The site to be covered mixed two kinds of chemistry. Its mostly helical surface was crowded with lysines and arginines, with acidic groups and hydrophobic side chains set among them. A binder had to approach those charges without stranding any away from water or a partner.

The target was a DUF86 domain-containing protein from Cyanophyceae: MTKISRLQITRKLRAMMSYINELEAFEDLTLDEYLRNFREQLVVERLIELIIQASLDITRFLLKNIHQTSPKENATVFLVAGQYGLITAEVATNLAEFGKFRNVLAHMYEEIDPVVVFGAIRETLDIYPIYARQIKEYVDSLDLENDNNESFK

The starting design was a 68-residue minibinder with two helices: MTKEEKLIKAFIRFMANFFNEYVEFIELLAELADDGTPEDVRELVEHFLDEVRDLAEEYFENMKKILQ

A model of the two together, with the target as the first chain:
Amino acid sequence: MTKISRLQITRKLRAMMSYINELEAFEDLTLDEYLRNFREQLVVERLIELIIQASLDITRFLLKNIHQTSPKENATVFLVAGQYGLITAEVATNLAEFGKFRNVLAHMYEEIDPVVVFGAIRETLDIYPIYARQIKEYVDSLDLENDNNESFK
Amino acid sequence: MTKEEKLIKAFIRFMANFFNEYVEFIELLAELADDGTPEDVRELVEHFLDEVRDLAEEYFENMKKILQ
């Protein structure tokens, strides 16, 4: 993997972890508090969207550059990543649902259910640190193997 | 949301995402100034242009949905 590709992935992972840290501020909200505060709803919705998008960007980048595949559907991106071992099958299955959820957050404003988004706060905080660790381990494993198999473009 | 409000939200989202990509591009370019090769610069530029194109296509699709 090239130096610039590693830098880009590292920066995307840092951005994702920063968004996760921001989302942690909302971890202790009650549902009633959340439903009464439209500004918090918008912030949480955007943070979750940014986290999911960062994971899609990283995963698409790796699939394209390492495995020469570019799945079009968000859910398929994560499922194929599980098949190629970027992430475990369990993480892939869970993230496929987040891929579908991202489309609702980004495009389908009338269909955003704040109760569903509130429930997603904990789910996001549980799974995305695991995703980040699995991606970092996968990328580190590629650098060790590629010391002996150089290709140039 | 009204059509106008949806259009404004879509534009603001596009601009925020574009500025994030632009800032990242500039910061990575500055890191290459010390030890980057011409190929590193080419790869970075091509990636940035791909990301901007993807953002523009998403914005266009959002506008198309809103105006239909």

Every structure and every change in binding described here was computed, and none was measured. Each step made substitutions in the baseline, the best binder so far.

## Step 1

With E21Y, D40E and L44D in place, the binder was predicted to underperform the baseline badly. No reliable pose emerged. Binder E21 had formed a salt bridge with target K12, and L44 had packed against target I4, so removing one ion pair and putting a charge beside a hydrophobic group were both plausible costs.

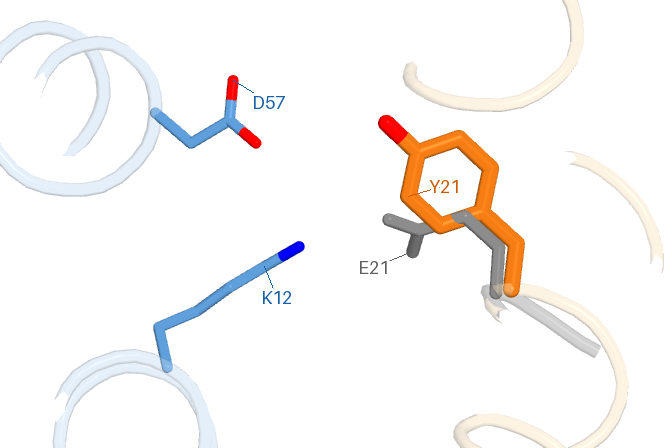
E21Y laid onto the earlier pose by target K12 and D57, with the old side chain gray, the new one orange and target residues blue. Dashes in these pictures mark polar contacts in a single prediction; only those that persist from model to model count as bonds in the text.

## Step 2

Against the baseline, the L32R, L44K, E58P variant lost on predicted affinity. Its placement was uncertain. Both leucines had touched target I4, while binder E58 had paired with target R102 and hydrogen-bonded to H107. Proline could do neither, and tends to disrupt helices.

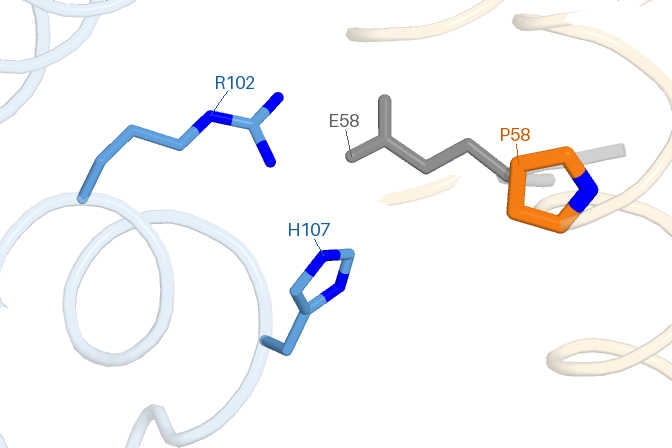
E58P laid onto the earlier pose, near target R102 and H107.

## Step 3

R13Y, N17P and L44Y made the modelled binder stick less tightly. Again there was no trustworthy pose. The first helix probably suffered from the proline, and gave up the side chains behind a salt bridge to target E49 and a hydrogen bond to target R46.

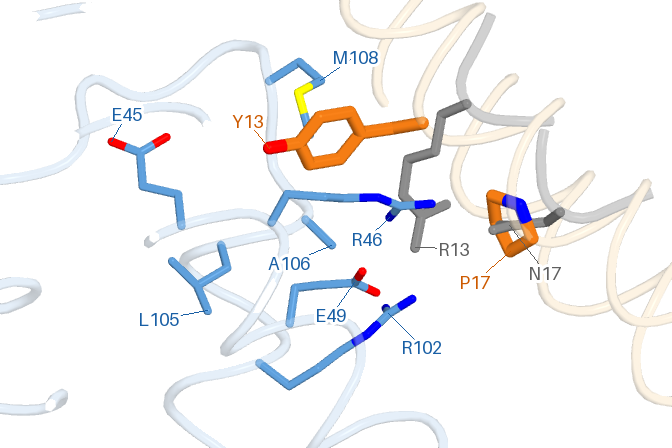
R13Y and N17P, with target R46, E49 and A106.

## Step 4

With D40E, L49N and E51I, the binder outperformed the baseline by a wide predicted margin. The longer E40 packed against target I4, which aspartate had only grazed. Neither N49 nor I51 held a steady contact, but replacing E51 removed a negative charge near target D57, plausibly easing repulsion.

The pose also shifted. Binder A10 and R13 settled against target M108 and binder E24 paired with target R11, while the binder's N-terminal end lost its contacts with target Y109 and E110. The credit could not be divided, and all three substitutions entered the baseline.

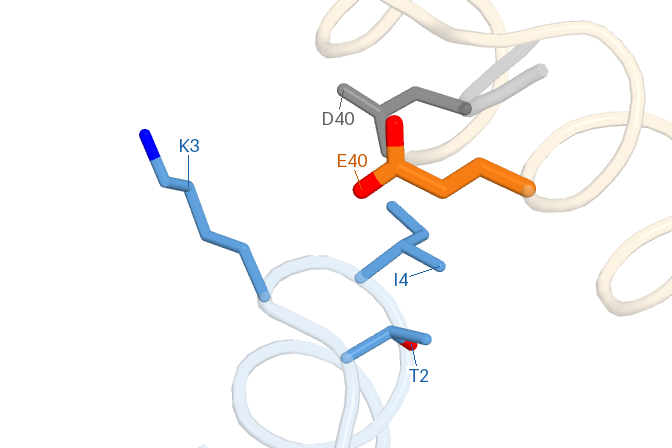
D40E beside target T2, K3 and I4.

## Step 5

The A10K, E21W, K65V variant lost heavily on computed affinity. It could not be placed with confidence. Lysine may have crowded the spot where binder A10 met target M108, and tryptophan could not replace E21's salt bridge to target K12.

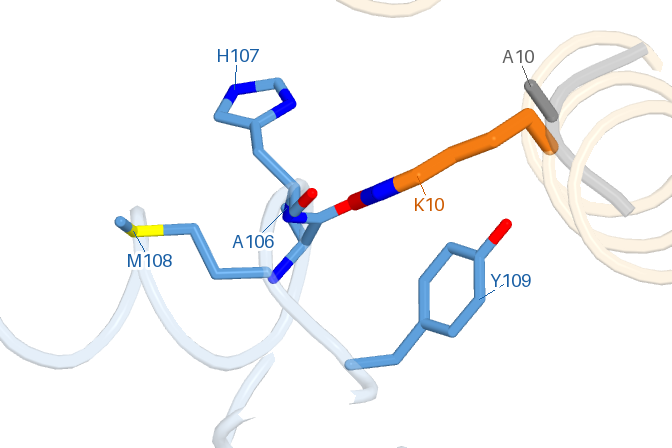
A10K near target A106, H107, M108 and Y109.

## Step 6

Put simply, R13K, L28F and E40R were predicted to make the binder stick far less tightly. No dependable pose remained. Binder R13 had bridged to target E49 while packing on A106 and M108, and L28 had nestled among target I4, L7, Q8 and R11. Even similar side chains might fit such places poorly, though the charge reversal at binder position 40 could also have been responsible.

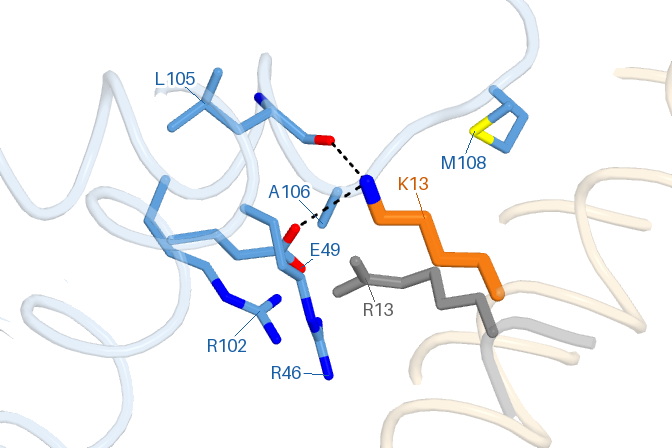
R13K among target R46, E49, A106 and M108.

## Step 7

Carrying H47N, F48Y and Q68A, the binder roughly matched the baseline in the predictions. N47 kept the histidine's packing on target F61 and added a hydrogen bond to target Q8, while binder N62 lost contact with target Y109. The other substituted positions had no steady target contact. The baseline stayed.

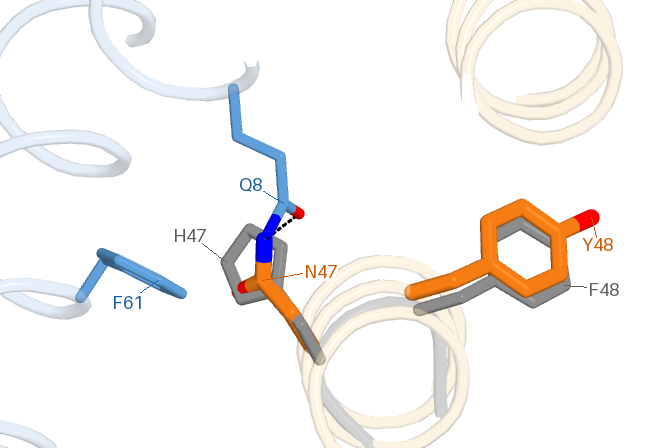
H47N and F48Y, with target Q8 and F61.

## Step 8

On modelled affinity, the K6S, L44Y, K65I variant lost by a long way. Binder S6 only brushed target M108, Y44 packed on target Q8, and I65 still met target Y109. Elsewhere, binder A10 left target M108, and binder E24 switched from target R11 to K12. The bulky tyrosine may have unsettled the fit.

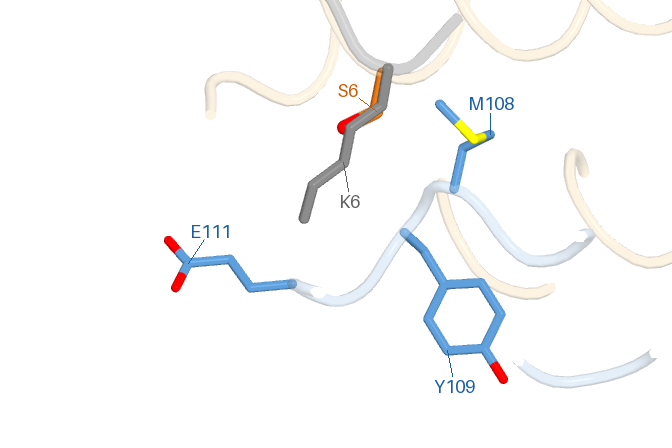
K6S near target M108, Y109 and E111.

## Step 9

E27A, E43M and D50W were expected to loosen the binder's hold. Each removed an acid that had a partner: E27 had paired with target R11, D50 with target K64, and E43 had hydrogen-bonded to target T2 and S5. The hydrophobic replacements made little or no contact, which probably explained the loss.

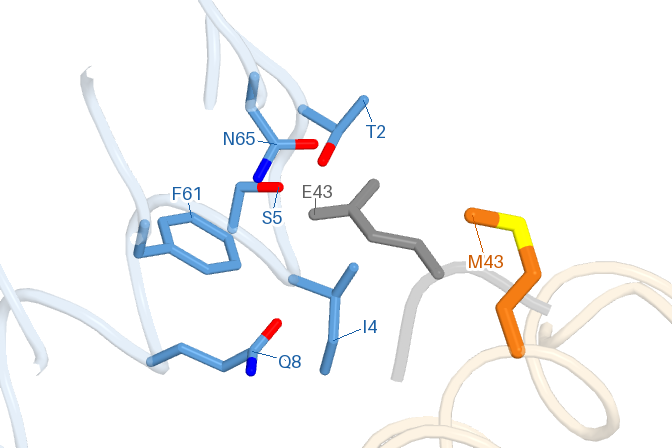
E43M near target T2, S5 and F61.

## Step 10

With K6H, N17E and E27S, the binder underperformed the baseline in the calculation. H6 hydrogen-bonded to the backbone of target M108. E17 gained a salt bridge to target R46 but sat near the like charge of E49, and S27 reduced the ion pair with target R11 to a hydrogen bond. Binder R13, N62 and I66 also lost packing, so the new bonds apparently came at a price.

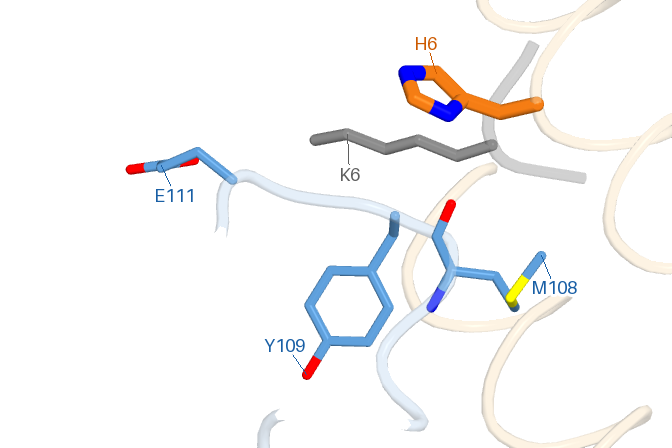
K6H beside target M108, Y109 and E111.

## Step 11

Against the baseline, the K9V, E24Y, E27W variant lost a great deal of predicted affinity. V9 packed on target M108, and both aromatic rings lay against target R11. But the glutamates had each formed a salt bridge with that arginine, and rings seemed a poor exchange for complementary charge.

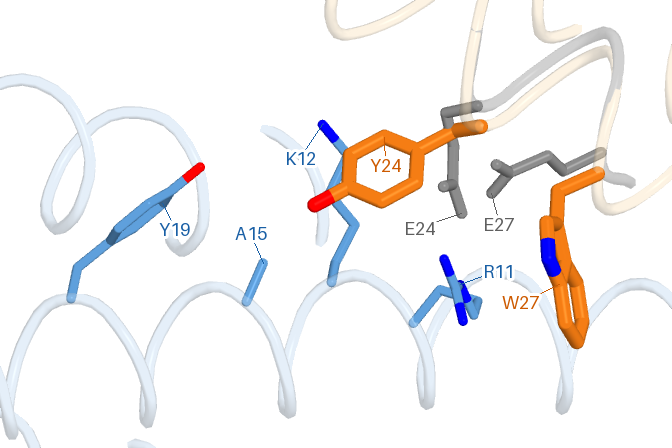
E24Y and E27W around target R11 and K12.

## Step 12

E27K, E40N and E43Q left the modelled binder sticking less tightly. K27 put a positive charge beside target R11, and N40 scarcely reached target I4. Q43, though shaped like glutamate, lost the hydrogen bonds to target T2 and S5, suggesting that the charge mattered there.

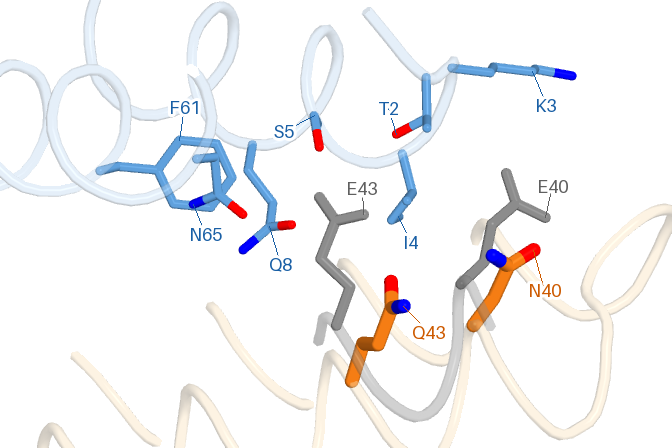
E43Q and E40N near target T2, I4 and S5.

## Step 13

With K9L, A10L and E57D in place, the binder was predicted to fall short of the baseline. Both leucines packed on target M108, and binder D57 had no steady contact. However, binder R13 and N62 both lost their contacts with target A106, perhaps because the added bulk held the binder away.

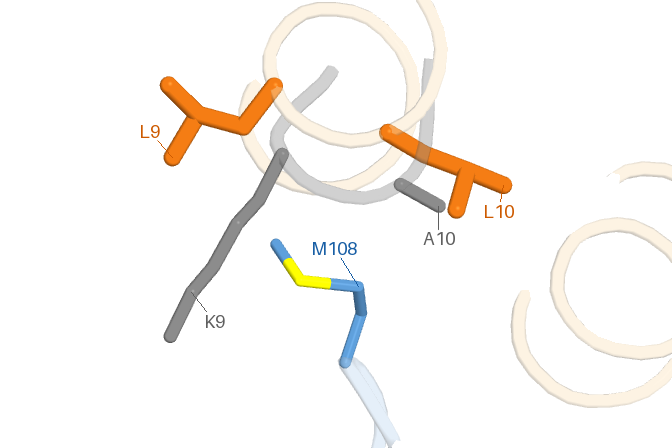
A10L and K9L against target M108.

## Step 14

The E31D, L32R, L44W variant lost badly on computed affinity. D31 traded packing on target L7 for a salt bridge to R11, R32 brought charge against target I4, and W44 spread across target I4 and Q8. Binder E24 moved from target R11 to K12, as in step 8, hinting again that a ring at binder position 44 disturbed the fit.

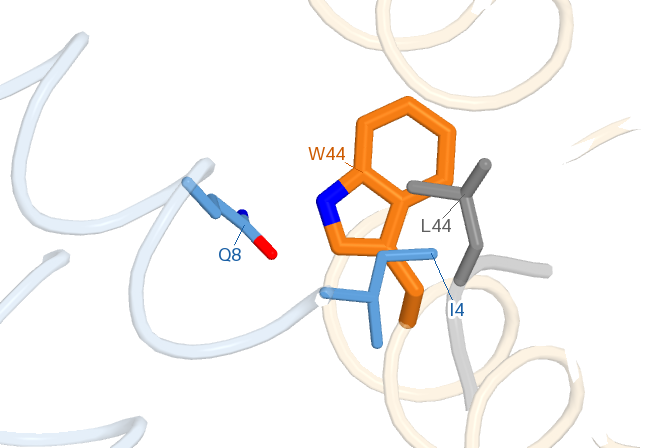
L44W against target I4 and Q8.

## Step 15

In short, H47N, E58D and K65R weakened predicted binding. N47 again bonded to target Q8, and D58 kept the salt bridge to target R102 while reaching H107. R65 moved from target Y109 to M108, and binder A10, R13 and N62 lost contacts with that methionine. This rearrangement may have been the cost.

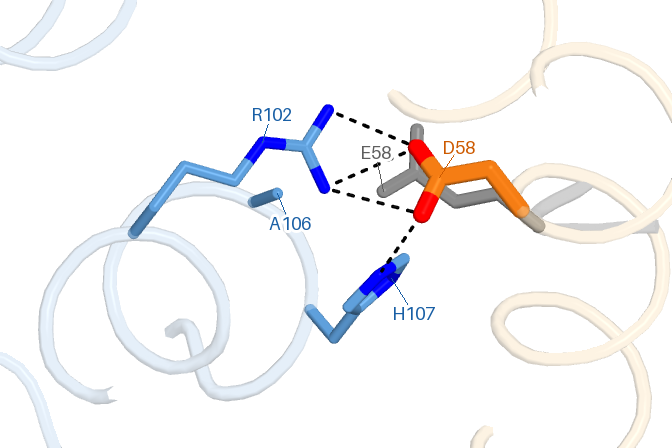
E58D with target R102, A106 and H107.

## Step 16

With K9R, E24D and T37D, the modelled binder came out about level with the baseline. R9 packed on target M108, and D37, in a binder loop, had no steady contact. D24 lost its packing on target R11 but kept the salt bridge, suggesting that charge counted more than length there. Nothing was carried forward.

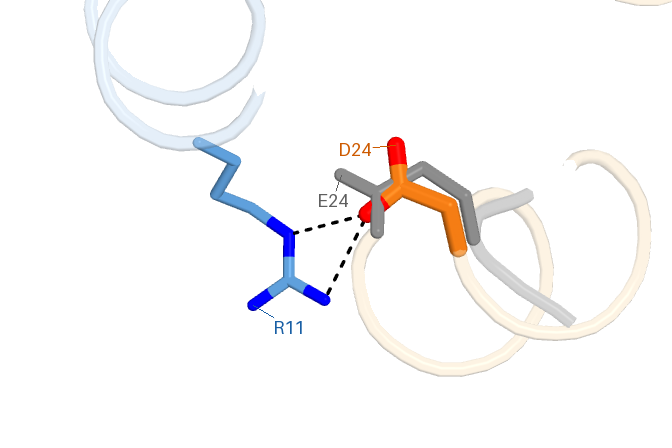
E24D beside target R11.

## Step 17

Against the baseline, the H47N, D54R, K65Q variant won on predicted affinity. N47 bonded to target Q8 while packing on F61, which binder E43 now touched too. Q65 kept the contact with target Y109 without a charge. R54 packed against target R60 despite their like charges, as arginines sometimes do.

H47N had already appeared in a tie and a loss, so the gain may have depended on its companions, though neither was tested alone. All three joined the baseline.

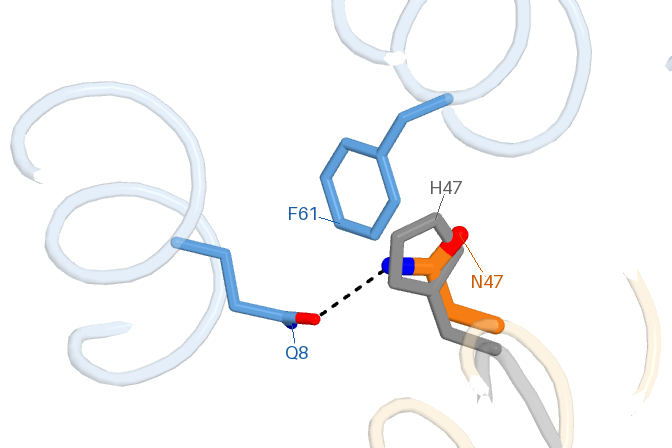
H47N with target Q8 and F61.

## Step 18

E43Y, L44R and E46R made the binder stick far less tightly in the predictions. No credible pose was found. The acid that had bonded to target T2 and S5 was gone, and the added arginines probably clashed in charge with a basic surface that included target K64.

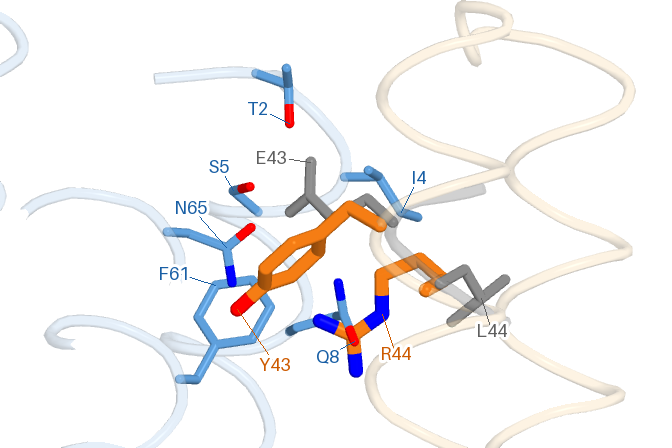
E43Y and L44R laid onto the earlier pose, near target T2, S5, Q8 and F61.

## Step 19

With N47W, E58D and Q65E, the binder underperformed the baseline in computed binding. W47 packed broadly on target Q8, I9, K12 and F61 but gave up the hydrogen bond to Q8. D58 and E65 kept their partners, and binder R54 gained a salt bridge to target D57, while binder R13 left target A106. These contacts did not clearly explain the loss.

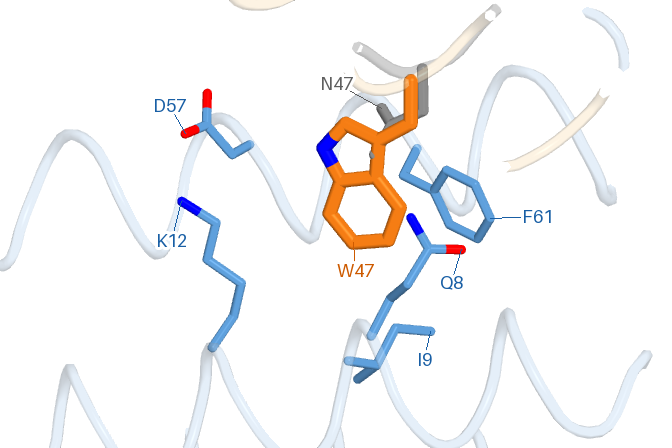
N47W among target Q8, I9, K12 and F61.

## What the target favored

The best design came from step 17 and carried D40E, H47N, L49N, E51I, D54R and K65Q. It had a confidently modelled interface and was predicted to bind far better than the start.

Its sequence was: MTKEEKLIKAFIRFMANFFNEYVEFIELLAELADDGTPEEVRELVENFNDIVRRLAEEYFENMKQILQ

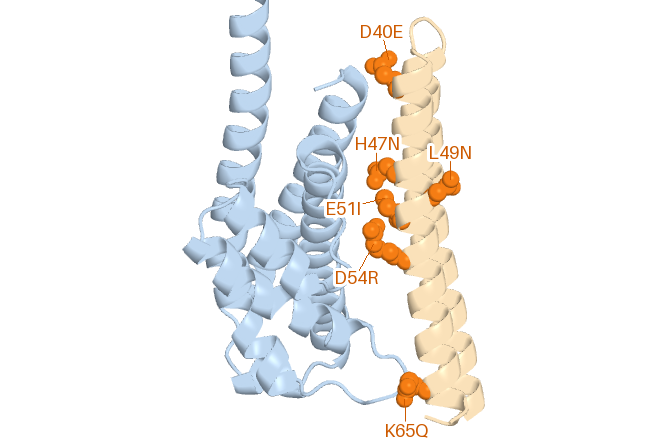
The final complex, with the target pale blue, the binder pale orange and side chains that differ from the start as orange spheres.

With substitutions always made in groups, lessons about single positions remained inferences. The predictions favored acids facing the target's basic residues: binder E21 at K12, E24 and E27 at R11, D50 at K64 and E58 at R102. They also favored binder R13 at target E49, and hydrogen bonds from binder E43 to target T2 and S5, N17 to R46, N47 to Q8, and N62 to the backbone of A106 and M108.

For packing, they favored moderate size: leucines at binder positions 28, 32 and 44 and glutamate at 40 around target I4, L7 and Q8, a small A10 against target M108, and a neutral Q65 on target Y109. They weighed against an acid at binder position 51, prolines within the helices, rings or charges at 44, and trading a paired acid for extra hydrophobic bulk.